Engineer: The target is a ribosomal subunit interface protein from Bacillales: MIRFEIHGDNLTITDAIRNYIEEKIGKLERYFNDVPNAVAHVKVKTYSNSATKIEVTIPLKNVTLRAEERNDDLYAGIDLINNKLERQVSKI

The starting nanobody, numbered sequentially, is: QVQLQESGGGLVQAGGSLRLSCAASGNTSGIAFMGWYRQAPGKEREFVAGIVRSDTFYADSVKGRFTISRDNAKNTVYLQMNSLKPEDTAVYYCAADDYRLFREYWGQGTQVTVSS

Computed backbone of the complex, before any changes:
Amino acid sequence: MIRFEIHGDNLTITDAIRNYIEEKIGKLERYFNDVPNAVAHVKVKTYSNSATKIEVTIPLKNVTLRAEERNDDLYAGIDLINNKLERQVSKI
Amino acid sequence: QVQLQESGGGLVQAGGSLRLSCAASGNTSGIAFMGWYRQAPGKEREFVAGIVRSDTFYADSVKGRFTISRDNAKNTVYLQMNSLKPEDTAVYYCAADDYRLFREYWGQGTQVTVSS
């Protein structure tokens, strides 16, 4: 079960955004056979030009998964982050 | 700038079905998420179902019984509720999230009452 610690820098993370992060990235637990209670650290930051940066860090026993993405569409950014993390974890 | 109009609530016997609708109007260009939450008396509002593009998400308590769908041409989201239980009794709220403004829009709510 992945626990989520989600932080918005100078912005409020809506319930919709929180749920989408948890549902999308939470499915990575199917690859975490030996890490019960993993914690995903999520940081979301906006810039003056409407771009949004998302950073996700998941410390595991022998590796730390990390991805970041900058995107005008936060939901598209979350999708891209998930793809990057999935590629990392599938190689373990 | 976004208005949400819910419909379809009402009284139904346990085992019955209802279909909720939520139409979005106004400036919907930044709306990626649409979904449903519910609040029973004396309880906190809880997530029910959501849709982003073609991805659908459900609370565990409704999986297999509720189905969310979206008609993009009408900017309308639907919640088909089957096999209703008294525990499903709540005010159901439509929600939409604007990813550009980080703003969540809410409908006024529609009452669903499931009698045993």

Analyst: Every structure and binding effect here is a computed prediction, not a measurement.

Engineer: Is the nanobody's F102L mutant likely to gain or lose affinity?

Analyst: Likely to lose it. F102, in CDR3, nestles against the target's L11, I17, V44, T46 and L74, and with leucine the complex cannot be modelled reliably. Leucine is also hydrophobic, but presumably too small to span this largely nonpolar patch.

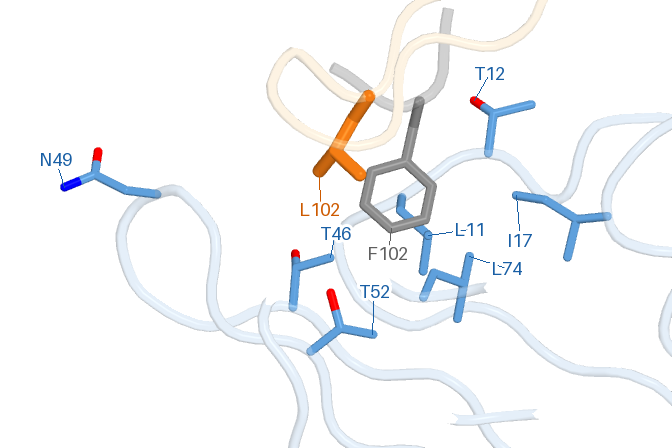
F102L near target L11, I17, T46 and L74, with the old side chain gray, the new one orange and target residues blue. Throughout, dashed lines are the polar contacts of just the one model drawn; a bond that most other predictions lack is treated as absent in the text.

Engineer: With Y99R, is binding tightened or loosened?

Analyst: Loosened, the prediction says. Y99, also in CDR3, lies against the target's D72, D73 and Y75, where a loop meets a helix. Arginine might seem a natural partner for the aspartates, yet no dependable binding mode emerges. The tyrosine's fit may matter more than an opposite charge.

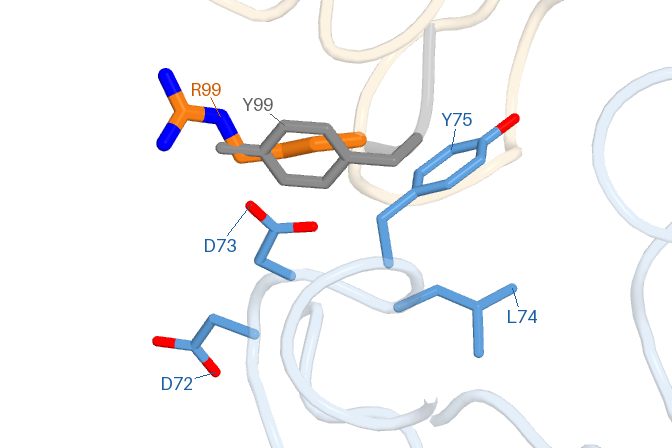
Y99R beside target D72, D73, L74 and Y75.

Engineer: What is the expected outcome of Y99F?

Analyst: Probably diminished binding. The ring that meets the target's D72, D73 and Y75 stays and only the hydroxyl goes, but the nanobody's placement becomes uncertain. That suggests the polar tip matters, although no hydrogen bond from it appears in the baseline.

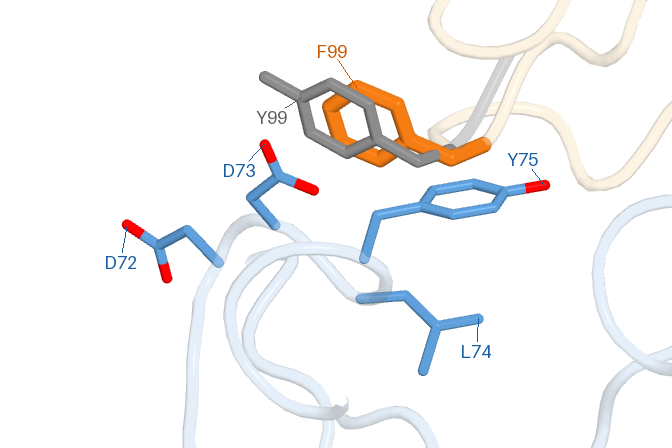
Y99F with target D72, D73, L74 and Y75.

Engineer: Would A32L gain or lose affinity?

Analyst: Likely neither; predicted affinity holds, and the baseline stays. Alanine and leucine at this CDR1 position both touch the target's Y75. Elsewhere, the nanobody's R53 loses its salt bridge to target D79, and its Y99 loses contact with target D72. The extra bulk seems to fit without adding anything.

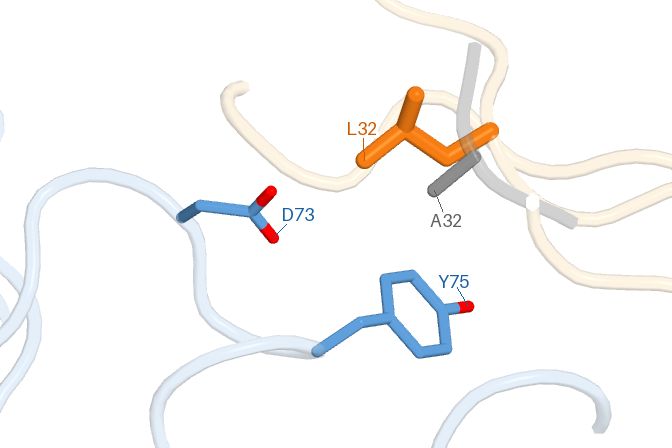
A32L near target D73 and Y75.

Engineer: Does R103K tighten or loosen binding?

Analyst: Seemingly neither, as modelled. R103 in CDR3 has no lasting contact with the target, and lysine only grazes the target's T14. Keeping the same charge at the rim of the interface plausibly changes little, and the substitution is not kept.

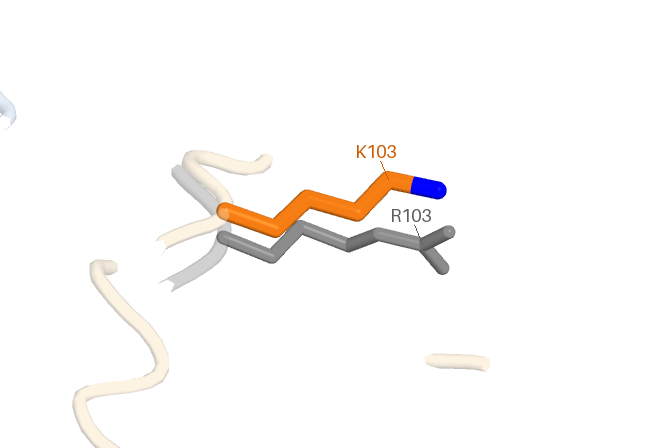
R103K, with no target residue close enough to draw.

Engineer: What should we expect from F57I, Y99R and E104W together?

Analyst: Probably much diminished binding, with no reliable pose. In the baseline, F57 in CDR2 rests on the target's Y20 and E23. E104 in CDR3 touches target T14 and hydrogen-bonds to the backbone of A16, despite sitting near the like-charged D15. Tryptophan would remove that repulsion but also the carboxylate that accepts the bond. Y99R is unfavorable alone, and the other substitutions' shares cannot be separated.

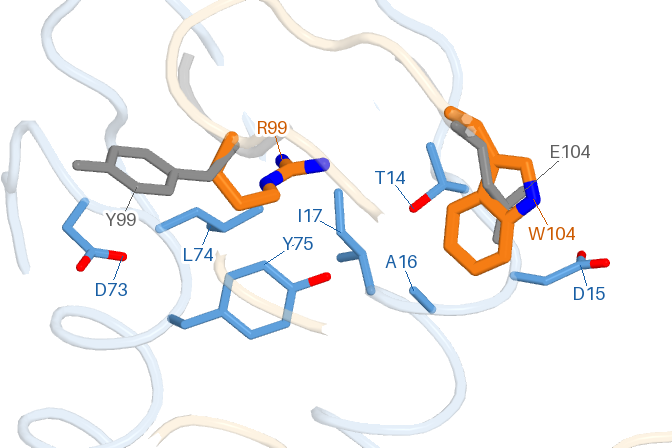
E104W and Y99R laid onto the earlier design's pose, near target T14, D15, A16, D73 and Y75.

Engineer: Is a mutant with R53K, D97G and Y99W likely to gain or lose affinity?

Analyst: Likely to lose a great deal. R53 in CDR2 forms salt bridges with the target's D73 and D79, while D97 in CDR3 hydrogen-bonds to target T14 and Y75 and touches A16. Lysine keeps the charge but changes its geometry, glycine removes the bonding side chain, and tryptophan enlarges the ring at 99. Any of these could explain why the mutant has no clear position on the target.

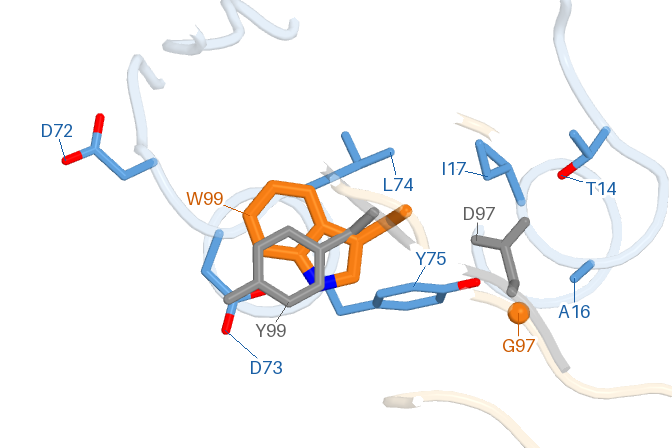
Y99W and D97G near target T14, A16, D72, D73 and Y75.

Engineer: With F57G alone, is binding tightened or loosened?

Analyst: Greatly loosened, by the look of the prediction. Glycine removes the ring that covers Y20 and E23 on a target helix, and no credible complex remains. Lost packing is the likely cause, though a more flexible backbone could contribute.

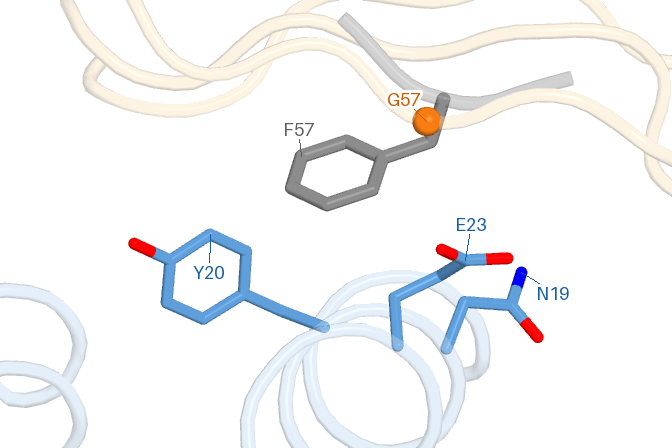
F57G opposite target N19, Y20 and E23.

Engineer: What is the expected outcome of F33W, V52S and Y99W?

Analyst: Probably far weaker binding, with the docking unresolved. F33 in CDR1 contacts the target's A16 and Y75, and V52 in CDR2 contacts its Y20 and Y75. Larger rings at 33 and 99 may crowd Y75, while serine gives up nonpolar surface, but no substitution can be singled out.

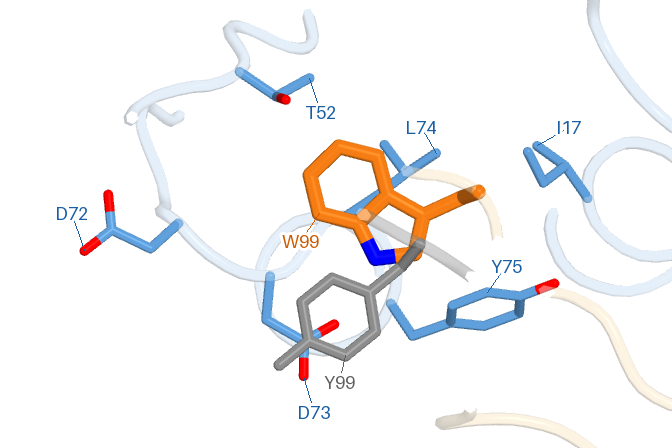
Y99W near target I17, D72, D73, L74 and Y75.

Engineer: Would R53N, D55N and F57R together gain or lose affinity?

Analyst: Likely to lose heavily. In CDR2, D55 forms a salt bridge with the target's K24 but also lies near the like-charged D79. This mutant removes the charges behind the salt bridges at 53 and 55 and replaces the ring at 57 with a flexible, charged chain. It yields no trustworthy pose, so the individual effects are unknown.

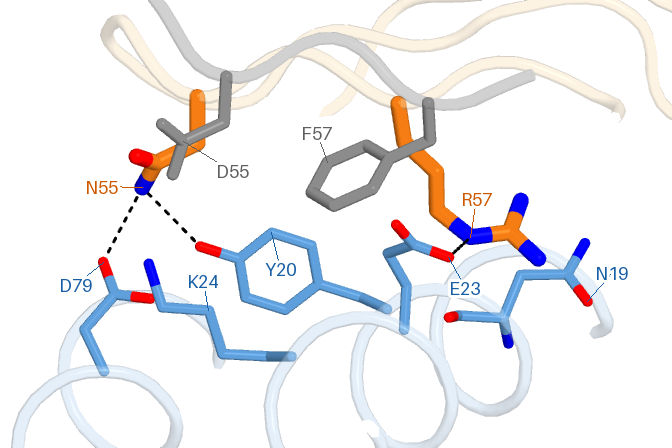
F57R and D55N near target Y20, E23, K24 and D79.

Engineer: Does Y99D tighten or loosen binding?

Analyst: It is predicted to loosen it sharply, and the complex is left undefined. Aspartate gives up the ring's contacts and would bring negative charge toward the target's D72 and D73. Repulsion may be why it fares worse than arginine or phenylalanine.

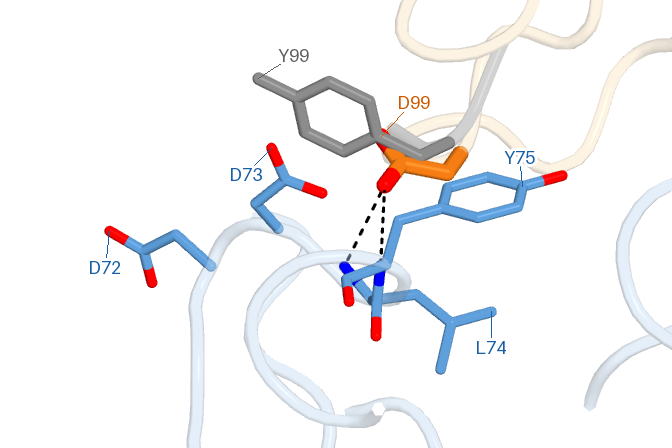
Y99D beside target D72, D73, L74 and Y75.

Engineer: What should we expect from D55Y?

Analyst: Probably much improved binding, and this becomes the baseline. The salt bridge to target K24 goes, but so does the like-charge encounter with D79. Tyrosine lies along the target's Y20, E23 and K24 and hydrogen-bonds to E23 and K27, while the nanobody's F57 gains contact with target N19. Long charged side chains have nonpolar stems and polar ends, and tyrosine can engage both, which seems worth more here than an exposed ion pair.

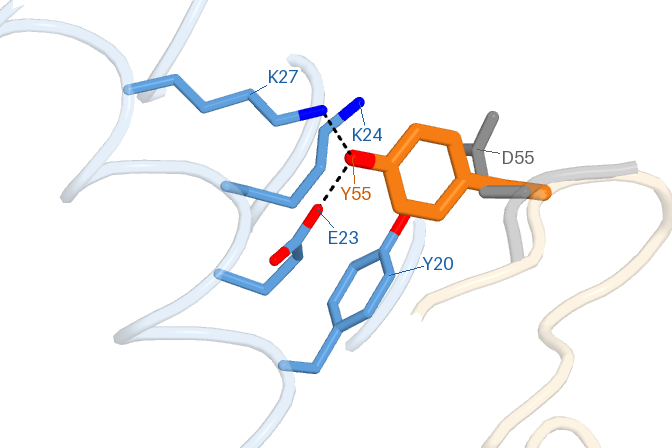
D55Y with target Y20, E23, K24 and K27.

Engineer: On that baseline, are F33R, R53Y and Y55W likely to gain or lose affinity?

Analyst: Likely to lose a lot, with no settled binding mode. Arginine puts a charge where F33 meets the target's A16 and Y75, tyrosine cannot keep R53's salt bridge to target D73, and tryptophan lacks Y55's hydroxyl. Each is a plausible cost, but none is isolated.

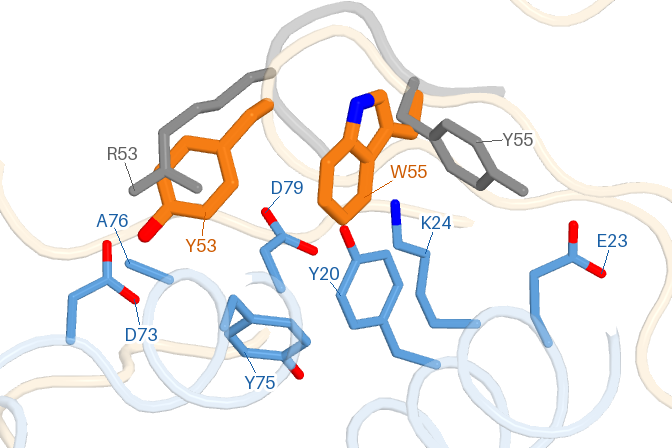
Y55W and R53Y laid onto the earlier design's pose, near target Y20, E23, K24, D73 and D79.

Engineer: With G30S, is binding tightened or loosened?

Analyst: Tightened, according to the prediction, so it joins the baseline. Neither glycine nor serine at this CDR1 position keeps steady contact with the target, so contacts do not explain the gain. Serine might restrain the loop, but that is conjecture.

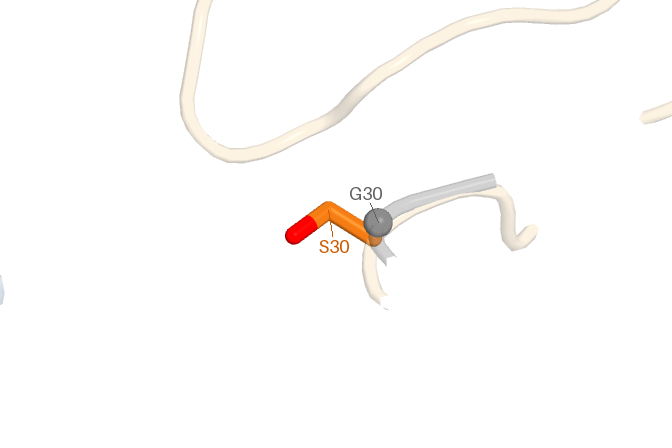
G30S, with no target residue near enough to draw.

Engineer: What is the expected outcome of A32L, F57L and Y99K?

Analyst: Probably greatly diminished binding, and no pose is convincing. The mutant loses the ring at 57, against target N19, Y20 and E23, and the ring at 99, against target D72, D73 and Y75. A32L is neutral on the starting design, so suspicion falls on those two without separating them.

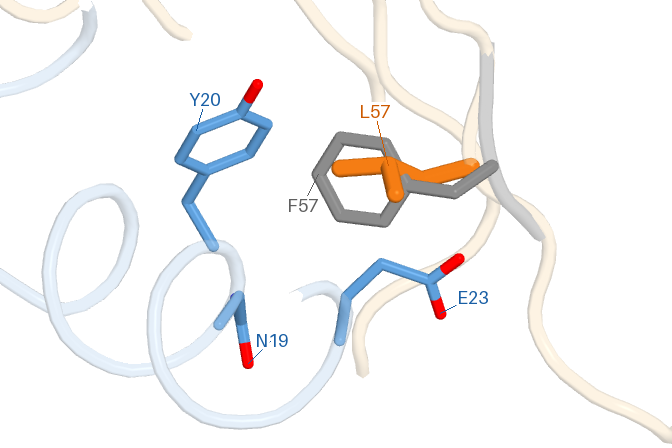
F57L laid onto the earlier design's pose, opposite target N19, Y20 and E23.

Engineer: Would T28I, A32G and R103K together gain or lose affinity?

Analyst: Likely to gain, and all three enter the baseline. Position 28 in CDR1 has no steady target contact before or after. Glycine at 32 only skims the target's Y75, where alanine rests against it, and position 103 brushes target T14 either way. The nanobody's R53 gains contact with target A76. A subtle loop adjustment is possible, but the contacts explain little, and no single substitution can take the credit.

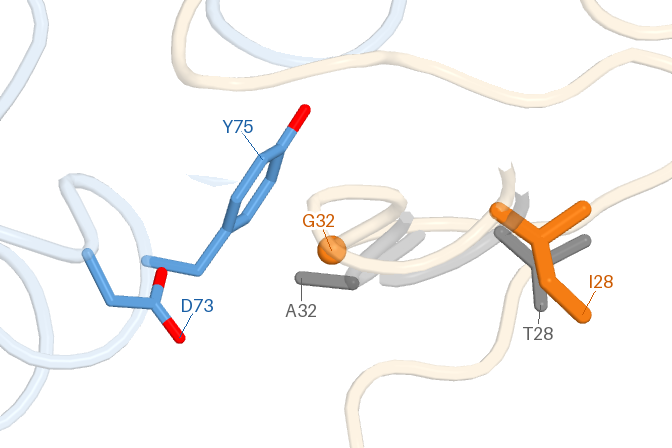
A32G and T28I, with target D73 and Y75.

Engineer: Do G32W, R53M and Y99A tighten or loosen binding?

Analyst: They are predicted to loosen it severely, leaving the placement in doubt. Tryptophan adds great bulk beside the target's Y75, methionine cannot form salt bridges with target D73 and D79, and alanine removes the ring at 99. Crowding and lost contacts could both contribute.

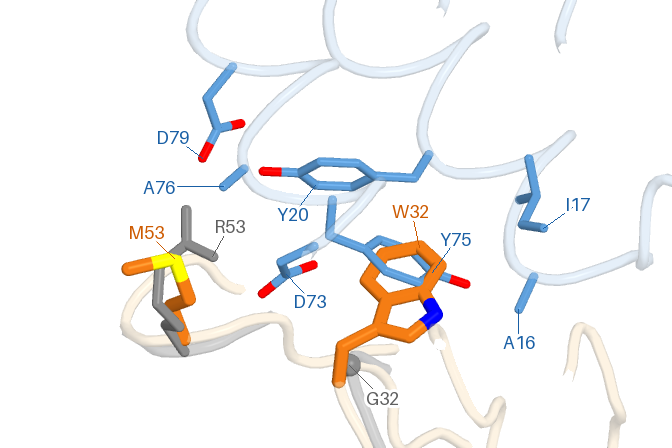
R53M and G32W laid onto the earlier design's pose, near target Y20, D73, Y75, A76 and D79.

Engineer: What should we expect from Y99E?

Analyst: Probably much diminished binding. Glutamate still touches the target's D73, now like charge against like, and loses D72 and Y75. The pose shifts: framework residues Y37 and F47 lose, respectively, a hydrogen bond and packing with target N19, and the nanobody's Y55 loses its hydrogen bond to target E23. As with aspartate, repulsion probably compounds the loss of the ring.

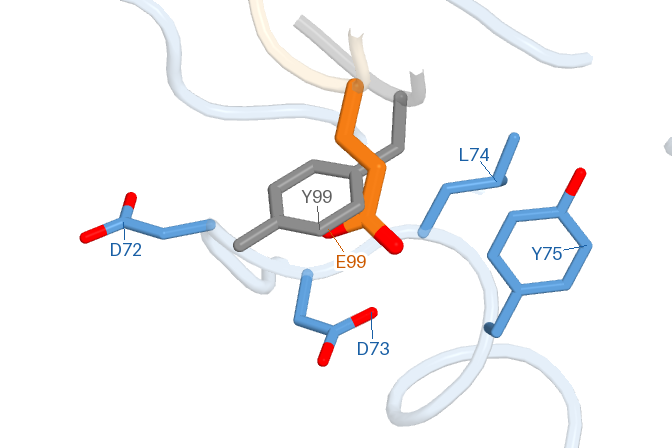
Y99E beside target D72, D73, L74 and Y75.

Engineer: Which design comes out best overall?

Analyst: The one carrying T28I, G30S, A32G, D55Y and R103K, predicted to bind far better than the start, with a confidently modelled interface: QVQLQESGGGLVQAGGSLRLSCAASGNISSIGFMGWYRQAPGKEREFVAGIVRSYTFYADSVKGRFTISRDNAKNTVYLQMNSLKPEDTAVYYCAADDYRLFKEYWGQGTQVTVSS

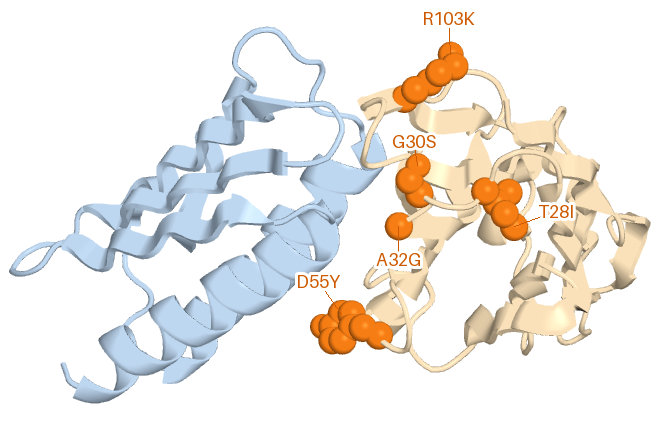
The final complex, with the target pale blue, the nanobody pale orange and side chains that differ from the start as orange spheres.

Engineer: What does this target want from a binder?

Analyst: The predictions favor aromatic side chains at the main contact points. Tyrosine at 55 and phenylalanine at 57 cover the target helix from N19 to K24. Phenylalanine at 102 spans target L11, I17, V44 and L74, and at 99, against target D72, D73 and Y75, tyrosine beats every replacement tried.

The modelled interface also uses the nanobody's F33 and V52 around target Y75, R53 for salt bridges to target D73 and D79, and D97 and E104 for hydrogen bonds to target T14, Y75 and the backbone of D15 and A16. These are changed only in combinations, so their individual importance is less certain. The framework's R45 pairs with target D15, and its Y37 and F47 meet target N19, all untested. Nanobody positions 28, 30, 32 and 103 leave some room for tuning.

The predictions argue against negative charge at 99, against stripping the ring from 57 or 102, and against assuming that an opposite charge beats a well-placed tyrosine.